The target is bacterial ribosome hibernation promoting factor.

Target sequence: MDIRIQAIHFDATEQLKAFIQKKLEKLTRFADDIQAAEVVLKVVKPEVSNNKEASIKLKVNGADFFVDKTGNSFEESVDLCIDVLKRKLEKHKEA

Starting minibinder sequence: DDEDLRKINSLFSKFEKGILTKEQTRTLLKAVIMNSEYRDSYTDEDLDFIFDMQFAAIEHRLAQ

In silico complex, binder last:
Amino acid sequence: MDIRIQAIHFDATEQLKAFIQKKLEKLTRFADDIQAAEVVLKVVKPEVSNNKEASIKLKVNGADFFVDKTGNSFEESVDLCIDVLKRKLEKHKEA
Amino acid sequence: DDEDLRKINSLFSKFEKGILTKEQTRTLLKAVIMNSEYRDSYTDEDLDFIFDMQFAAIEHRLAQ
């Protein structure tokens, strides 16, 4: 699985990138045909709480899945995205 | 408090509302980043990747 992580207008730490990579690699437990994962991190309203957006595009054979979630941390937002992606992969496999 | 972040989020909102075209939005977004302290963190290809992914996400939400 090829993983590309970008942040808009900040530098993501290596610890954050490693967290995201580890979570994305666990998705291979739900599908063996995942080709790439593309992640964009963004702060959506800099003066309020709950403003860390993660957008993830997952590329599999024959389909792209998009999800975005906003949380109090990028780690939380990524975890929320992973939960949705697991369900999307399970449904895709059943089709 | 980051004024650049406000500009970036406002530009995406204007694209979502149909106020700006995709090309107008891309040009303005690139200008914000290239005038910021993070200008050396991105190639032009990186910026196109980032913005195209965000445009696709917005378009996907609008289509649903």
């Amino acid at each position: 699985m090829d993983i590309r992580i970008q942040a808009i207008h900040f530098d993501a730490t290596e610890q954050l990138k490693a967290f995201i990579q580890k979570k994305l690699e666990k998705l291979t437990r739900f599908a063996d045909d995942i080709q790439a994962a593309e992640v964009v991190l963004k702060v959506v309203k800099p003066e309020v709480s709950n403003n860390k957006e993660a957008s993830i595009k997952l590329k599999v054979n024959g389909a792209d899945f998009f999800v975005d979630k906003t949380g109090n941390s990028f780690e939380e937002s990524v975890d929320l995205c992973i939960d949705v992606l697991k369900r999307k992969l399970e449904k895709h496999k059943e089709a | 408090d980051d004024e650049d972040l406000r500009k970036i989020n406002s530009l995406f909102s204007k694209f979502e509302k149909g106020i700006l075209t995709k090309e107008q939005t891309r040009t303005l977004l690139k200008a914000v980043i290239m005038n910021s302290e993070y200008r050396d963190s991105y190639t032009d290809e990186d910026l196109d990747f980032i913005f195209d992914m965000q445009f696709a996400a917005i378009e996907h939400r609008l289509a649903q």

All structures and binding effects described here are inferred by computation, not observed in experiments.

The first mutant has methionine in place of Ile50, which rests against target Gln6 and Ile8, and valine in place of Ala57, which grazes target Phe66 and Asp68. Predicted binding is much stronger, and this mutant becomes the parent. Met50 also reaches target Val40, Val57 meets target Asp68, and binder His60 settles against target Phe66. Helix 3 probably fits the target's strands more closely, though neither mutation can be credited alone.

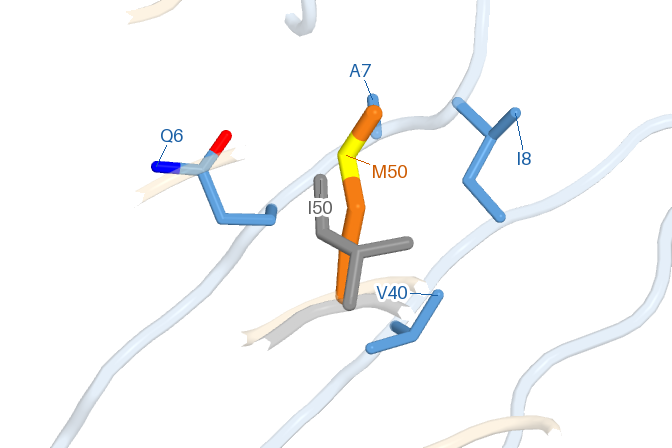
Methionine (orange) in place of Ile50 (gray), with target Gln6, Ile8 and Val40 (blue). Only one of the repeated predictions is pictured each time, with dashes for its possible hydrogen bonds; the text goes by what most predictions agree on, which may be fewer bonds.

Next come leucine in place of binder Ile8, which touches target Ile8 and His9, and aspartate in place of Phe51, which also touches target Ile8. The pair is far inferior by the score. Leu8 keeps only His9, and Asp51 makes no lasting contact, probably leaving the target's hydrophobic Ile8 poorly covered.

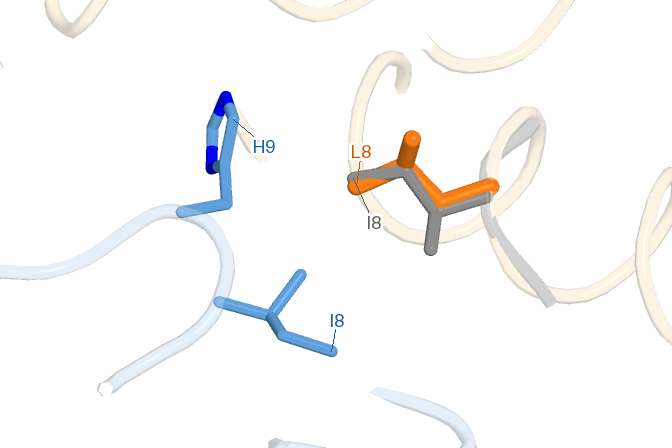
Leucine in place of binder Ile8, with target Ile8 and His9.

Binder Asp46 forms a salt bridge with target Arg4 and a hydrogen bond with target Gln6, while Ala56 lies against target Phe66. Serine in place of Asp46, with valine in place of Ala56, is predicted to be damaging. Val56 retains the Phe66 contact, but the short, neutral Ser46 hardly reaches either partner, which likely explains the loss.

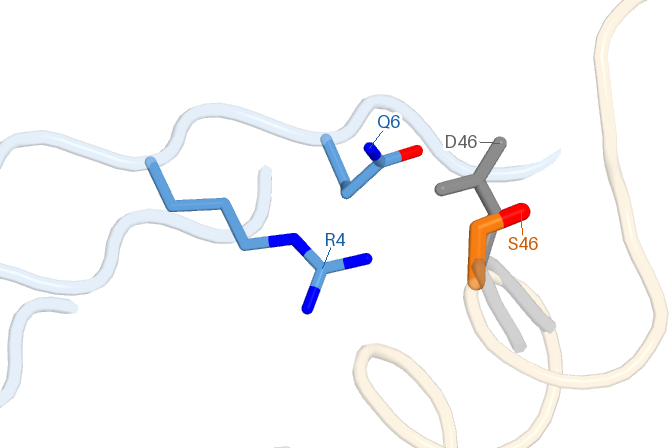
Serine in place of Asp46, beside target Arg4 and Gln6.

Another mutant combines tyrosine in place of Asp46, the partner of target Arg4, with aspartate in place of Phe12, which covers target Ile8 and Lys42. Predicted binding is much weaker. Asp12 pairs with Lys42, and Tyr46 merely leans on target Gln6. The new salt bridge apparently cannot repay the lost aromatic packing and Arg4 pairing.

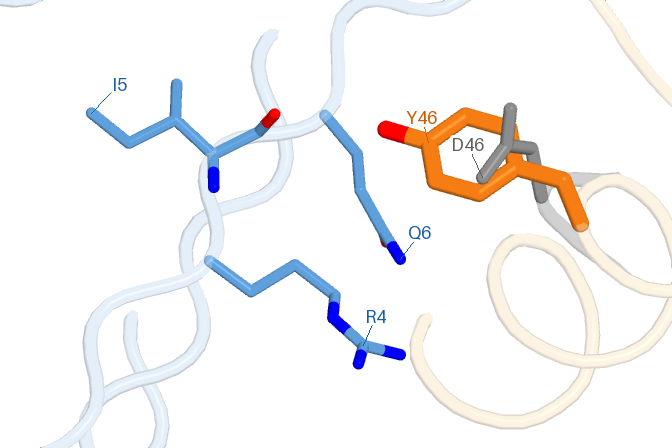
Tyrosine in place of Asp46, near target Arg4 and Gln6.

In a binder loop, Tyr42 hydrogen-bonds to the backbone of target Ala7, His9 and Phe10. Leucine in place of Tyr42 comes with isoleucine in place of Ala56, a neighbor of target Phe66. By the score, the mutant is far inferior. No reliable binding pose emerges, perhaps because leucine's side chain cannot form hydrogen bonds.

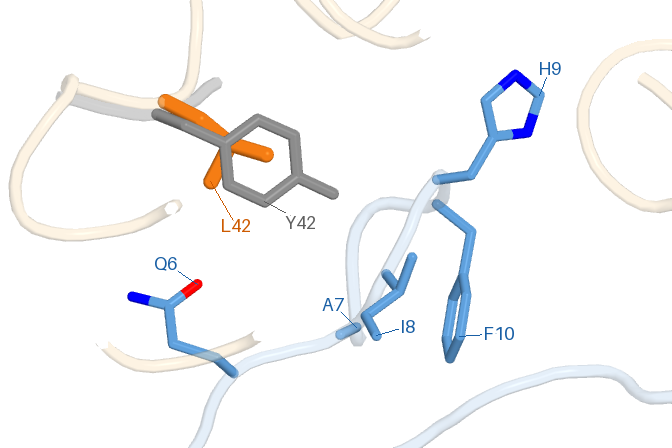
Leucine in place of Tyr42, overlaid on the parent's pose, with target Ala7, His9 and Phe10.

Binder Leu5 nestles among target His9, Val43 and Pro46, while Gln54 touches target Val40 and hydrogen-bonds to Ser55. Tyrosine in place of Leu5 and valine in place of Gln54 are together predicted to be tolerated, with no clear gain, so the parent stays. Tyr5 gives up Pro46 but bonds to the His9 backbone, and Val54 shifts to target Lys42. These exchanges may roughly cancel.

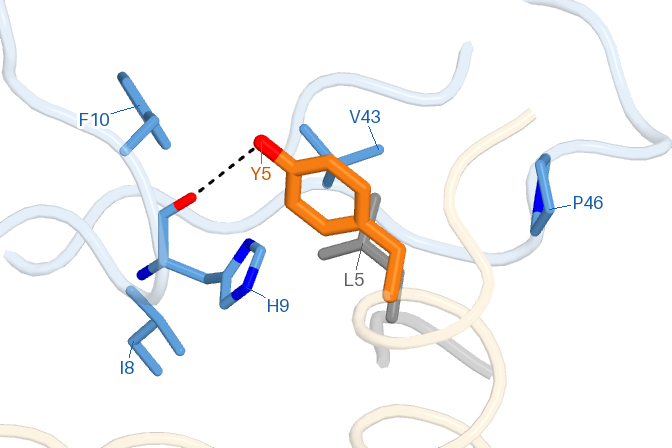
Tyrosine in place of Leu5, with target His9, Val43 and Pro46.

Glycine in place of Asp1, which skims target His9, is paired with lysine in place of Ser41, which hydrogen-bonds to target Asp11. The mutant is superior by the score, and both mutations carry forward. Gly1 stays peripheral, whereas Lys41 forms a salt bridge with Asp11 and bonds to the backbone of target Phe10. The long, positive side chain seems the likelier contributor, but it is not tested alone.

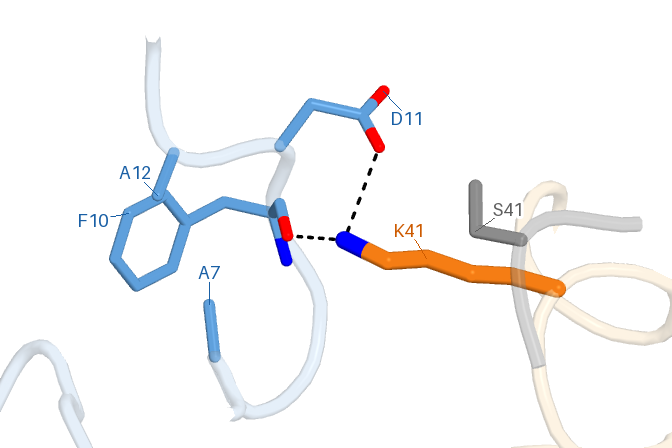
Lysine in place of Ser41, with target Phe10 and Asp11.

The same binder loop now receives arginine in place of Tyr38, which lies against target His9 and Phe10, and isoleucine in place of Lys41, the partner of target Phe10 and Asp11. This is predicted to be very damaging. Ile41 loses steady contact, although Arg38 keeps the packing, bonds to the His9 backbone and takes over the Asp11 salt bridge. Elsewhere, binder Arg61 parts from target Asp68. The contacts do not fully explain so large a drop.

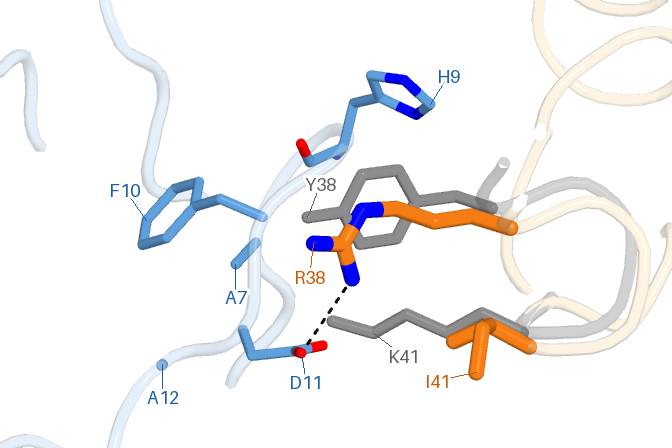
Arginine in place of Tyr38 and isoleucine in place of Lys41, with target His9, Phe10 and Asp11.

Binder Phe49 spans target Arg4, Gln6, Glu38 and Val40, and Leu5 still meets target His9, Val43 and Pro46. With tyrosine in place of Phe49 and lysine in place of Leu5, predicted binding is far weaker. The binder's placement becomes uncertain; burying a charge or a hydroxyl at these packed positions may be costly.

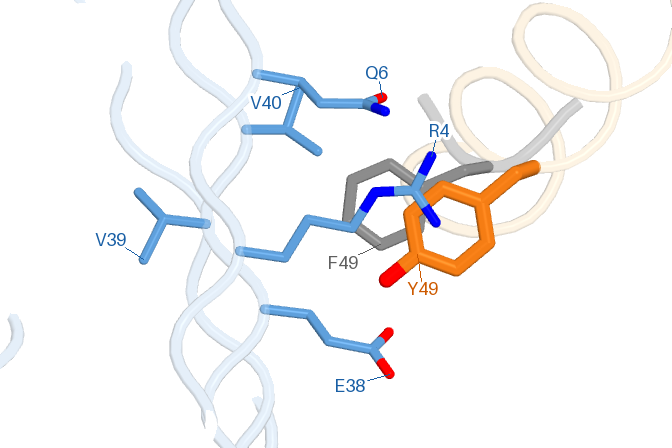
Tyrosine in place of Phe49, with target Arg4, Gln6, Glu38 and Val40.

Serine in place of Gly1, at the fringe of target His9, accompanies serine in place of Asn9, which hydrogen-bonds to target Lys42 and the Val43 backbone. The result is inferior by the score. Ser1 remains marginal, and Ser9 only brushes target Val43, Val44 and Lys45, probably being too short to make asparagine's bonds.

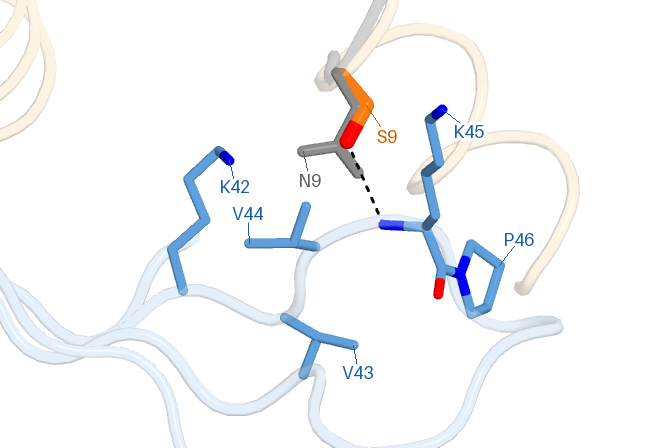
Serine in place of Asn9, with target Lys42 through Pro46.

Helix 3 next takes tyrosine in place of Asp46, which bonds to target Arg4 and Gln6, and tyrosine in place of Met53, which touches target Glu38, Val40, Ser55 and Lys57. The combination is predicted to be severely damaging. No dependable complex is modelled. One ring removes a charge pair, and both could crowd the target's strands.

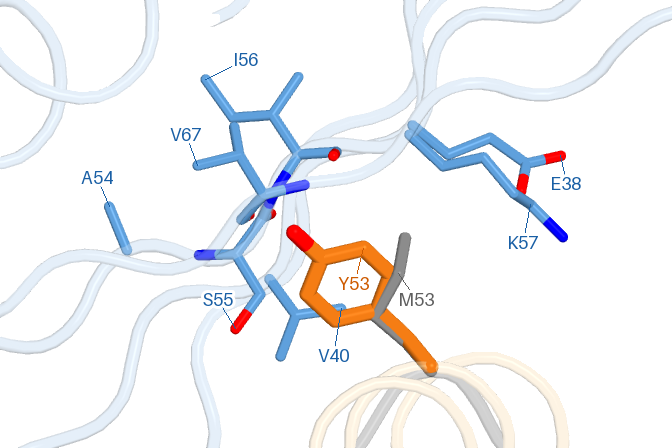
Tyrosine in place of Met53, overlaid on the parent's pose, with target Glu38, Val40, Ser55 and Lys57.

Tyrosine in place of Asn9 and leucine in place of Asp46 alter the binder's links to target Lys42 and Val43, and to target Arg4 and Gln6, respectively. Predicted binding is much weaker. The pose is unresolved, plausibly because polar anchors on separate helices disappear together.

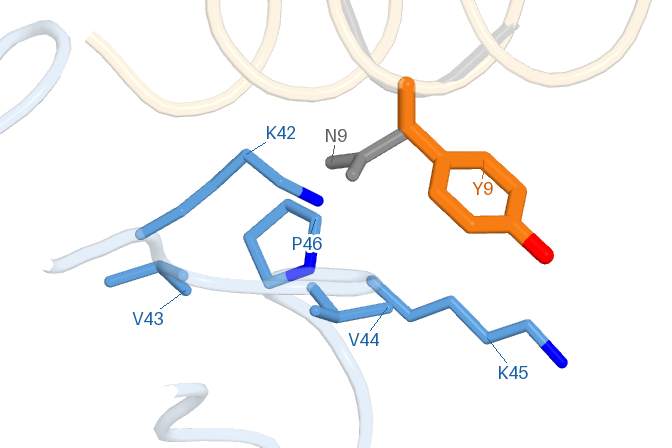
Tyrosine in place of Asn9, overlaid on the parent's pose, with target Lys42 and Val43.

Binder Ile33, in helix 2, touches target His9, while Gln54 now contacts target Val40 and Lys42 and hydrogen-bonds to Glu53 and Ser55. A mutant with arginine in place of Ile33 and asparagine in place of Gln54 is far inferior by the score. Its contacts cannot be assigned with confidence. Arginine may disturb the packing around His9, and the shorter amide may not reach its partners.

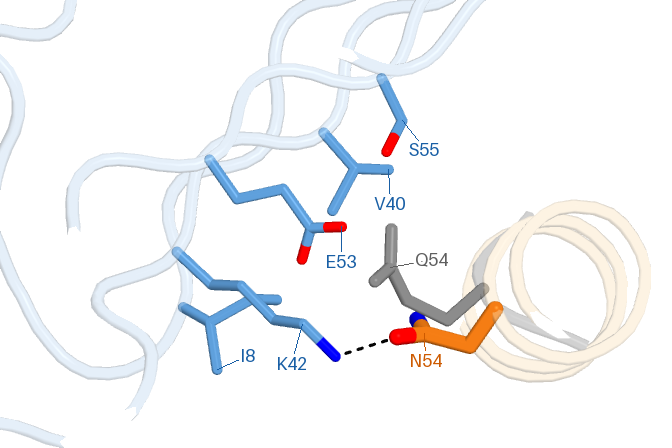
Asparagine in place of Gln54, with target Val40, Lys42, Glu53 and Ser55.

Asparagine in place of Lys41, which engages target Phe10 and Asp11, joins aspartate in place of Phe49, whose ring covers target Arg4, Gln6, Glu38 and Val40. Predicted binding is weaker. Asn41 holds Asp11 by a hydrogen bond only, and Asp49 forms a salt bridge with Arg4 but leaves the other residues. That pairing seems not to offset the lost ring and lysine charge.

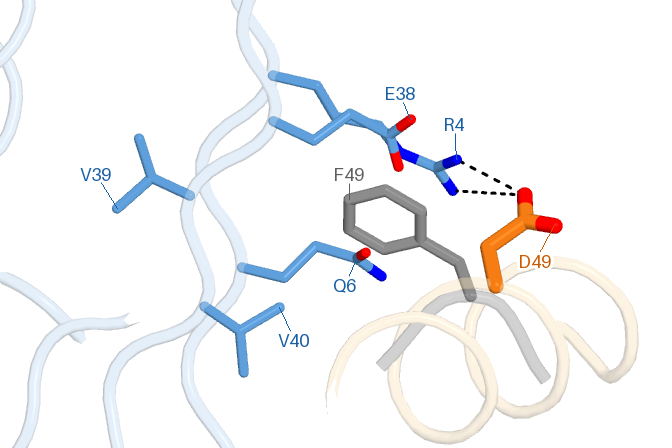
Aspartate in place of Phe49, with target Arg4, Gln6, Glu38 and Val40.

Lysine in place of Asp46, the partner of target Arg4 and Gln6, is tried with leucine in place of Ala56, which lightly contacts target Phe66. These mutations are predicted to be highly damaging. Modelling yields no trustworthy arrangement, and repulsion between Lys46 and target Arg4 is a plausible cause.

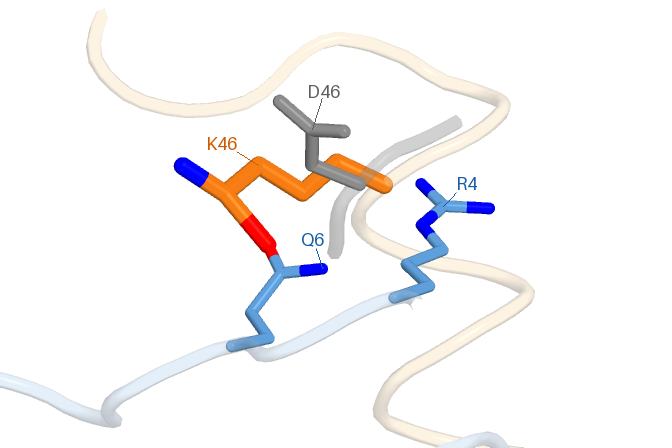
Lysine in place of Asp46, with target Arg4 and Gln6.

Binder Asp4 hydrogen-bonds to target His9, and Met53 stretches across target Glu38, Val40, Ser55 and Lys57. Asparagine in place of Asp4, with valine in place of Met53, is predicted to be advantageous, and both enter the parent. Asn4 preserves the His9 bond, while Val53 touches only Val40. Binder Phe12 regains target Ile8, and Asn9 meets target Val44. A smaller side chain may let the binder seat differently, but other contacts are lost, so the reason is unclear.

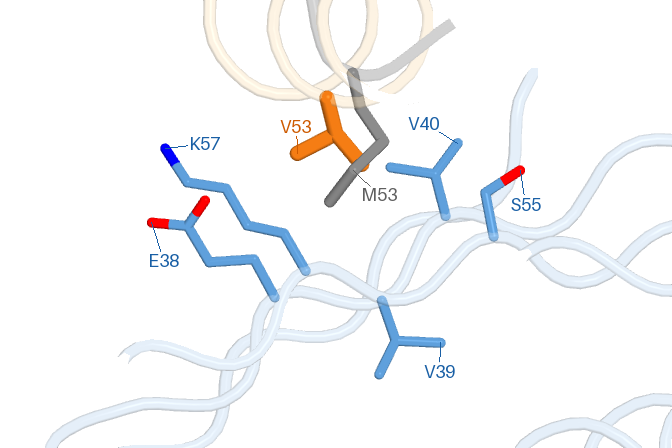
Valine in place of Met53, with target Glu38, Val40, Ser55 and Lys57.

Methionine in place of Asp2, which touches target Pro46 near the like-charged Glu47, is combined with glutamate in place of Phe49, which lies over target Arg4, Gln6 and Glu38. By the score, this mutant is far inferior. No convincing pose is found. Losing the ring and adding an acid near target Glu38 may outweigh any relief from repulsion at Glu47.

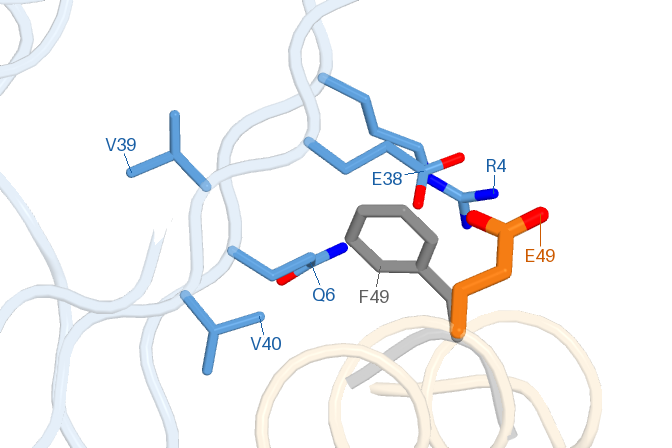
Glutamate in place of Phe49, overlaid on the parent's pose, with target Arg4, Gln6 and Glu38.

The best design overall carries Gly1, Asn4, Lys41, Met50, Val53 and Val57. It is far superior to the start by the score, and its interface is modelled with confidence.

Final sequence: GDENLRKINSLFSKFEKGILTKEQTRTLLKAVIMNSEYRDKYTDEDLDFMFDVQFAVIEHRLAQ

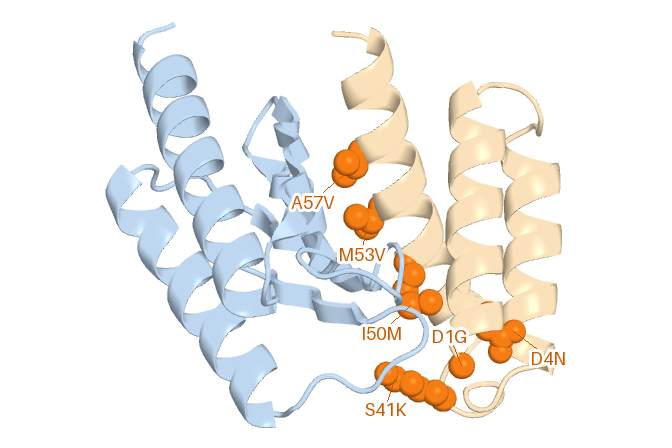
The final complex, with the target pale blue, the binder pale orange and side chains that differ from the start as orange spheres.

The predictions favor a binder that covers the target's strands with hydrophobic side chains and surrounds them with matched polar groups, although paired mutations make each positional lesson an inference. Binder Ile8, Phe12 and Met50 cover target Ile8, an aromatic Phe49 lies over target Arg4, Gln6 and Glu38, and compact valines at 53 and 57 meet target Val40 and Asp68. Binder Leu5, Ile33 and Tyr38 enclose target His9.

Among charges, the predictions favor aspartate at 46 facing target Arg4 and lysine at 41 facing target Asp11, with Arg61 retained opposite target Asp68. Binder Asn9 and Tyr42 supply hydrogen bonds to the target's backbone, while positions 5 and 54 allow some variation. The changes to avoid are replacing Asp46, shortening Asn9, removing Tyr42's hydrogen bonding, and putting charges at packing positions such as 5, 12, 33, 38, 49 and 51, even where a new salt bridge can form.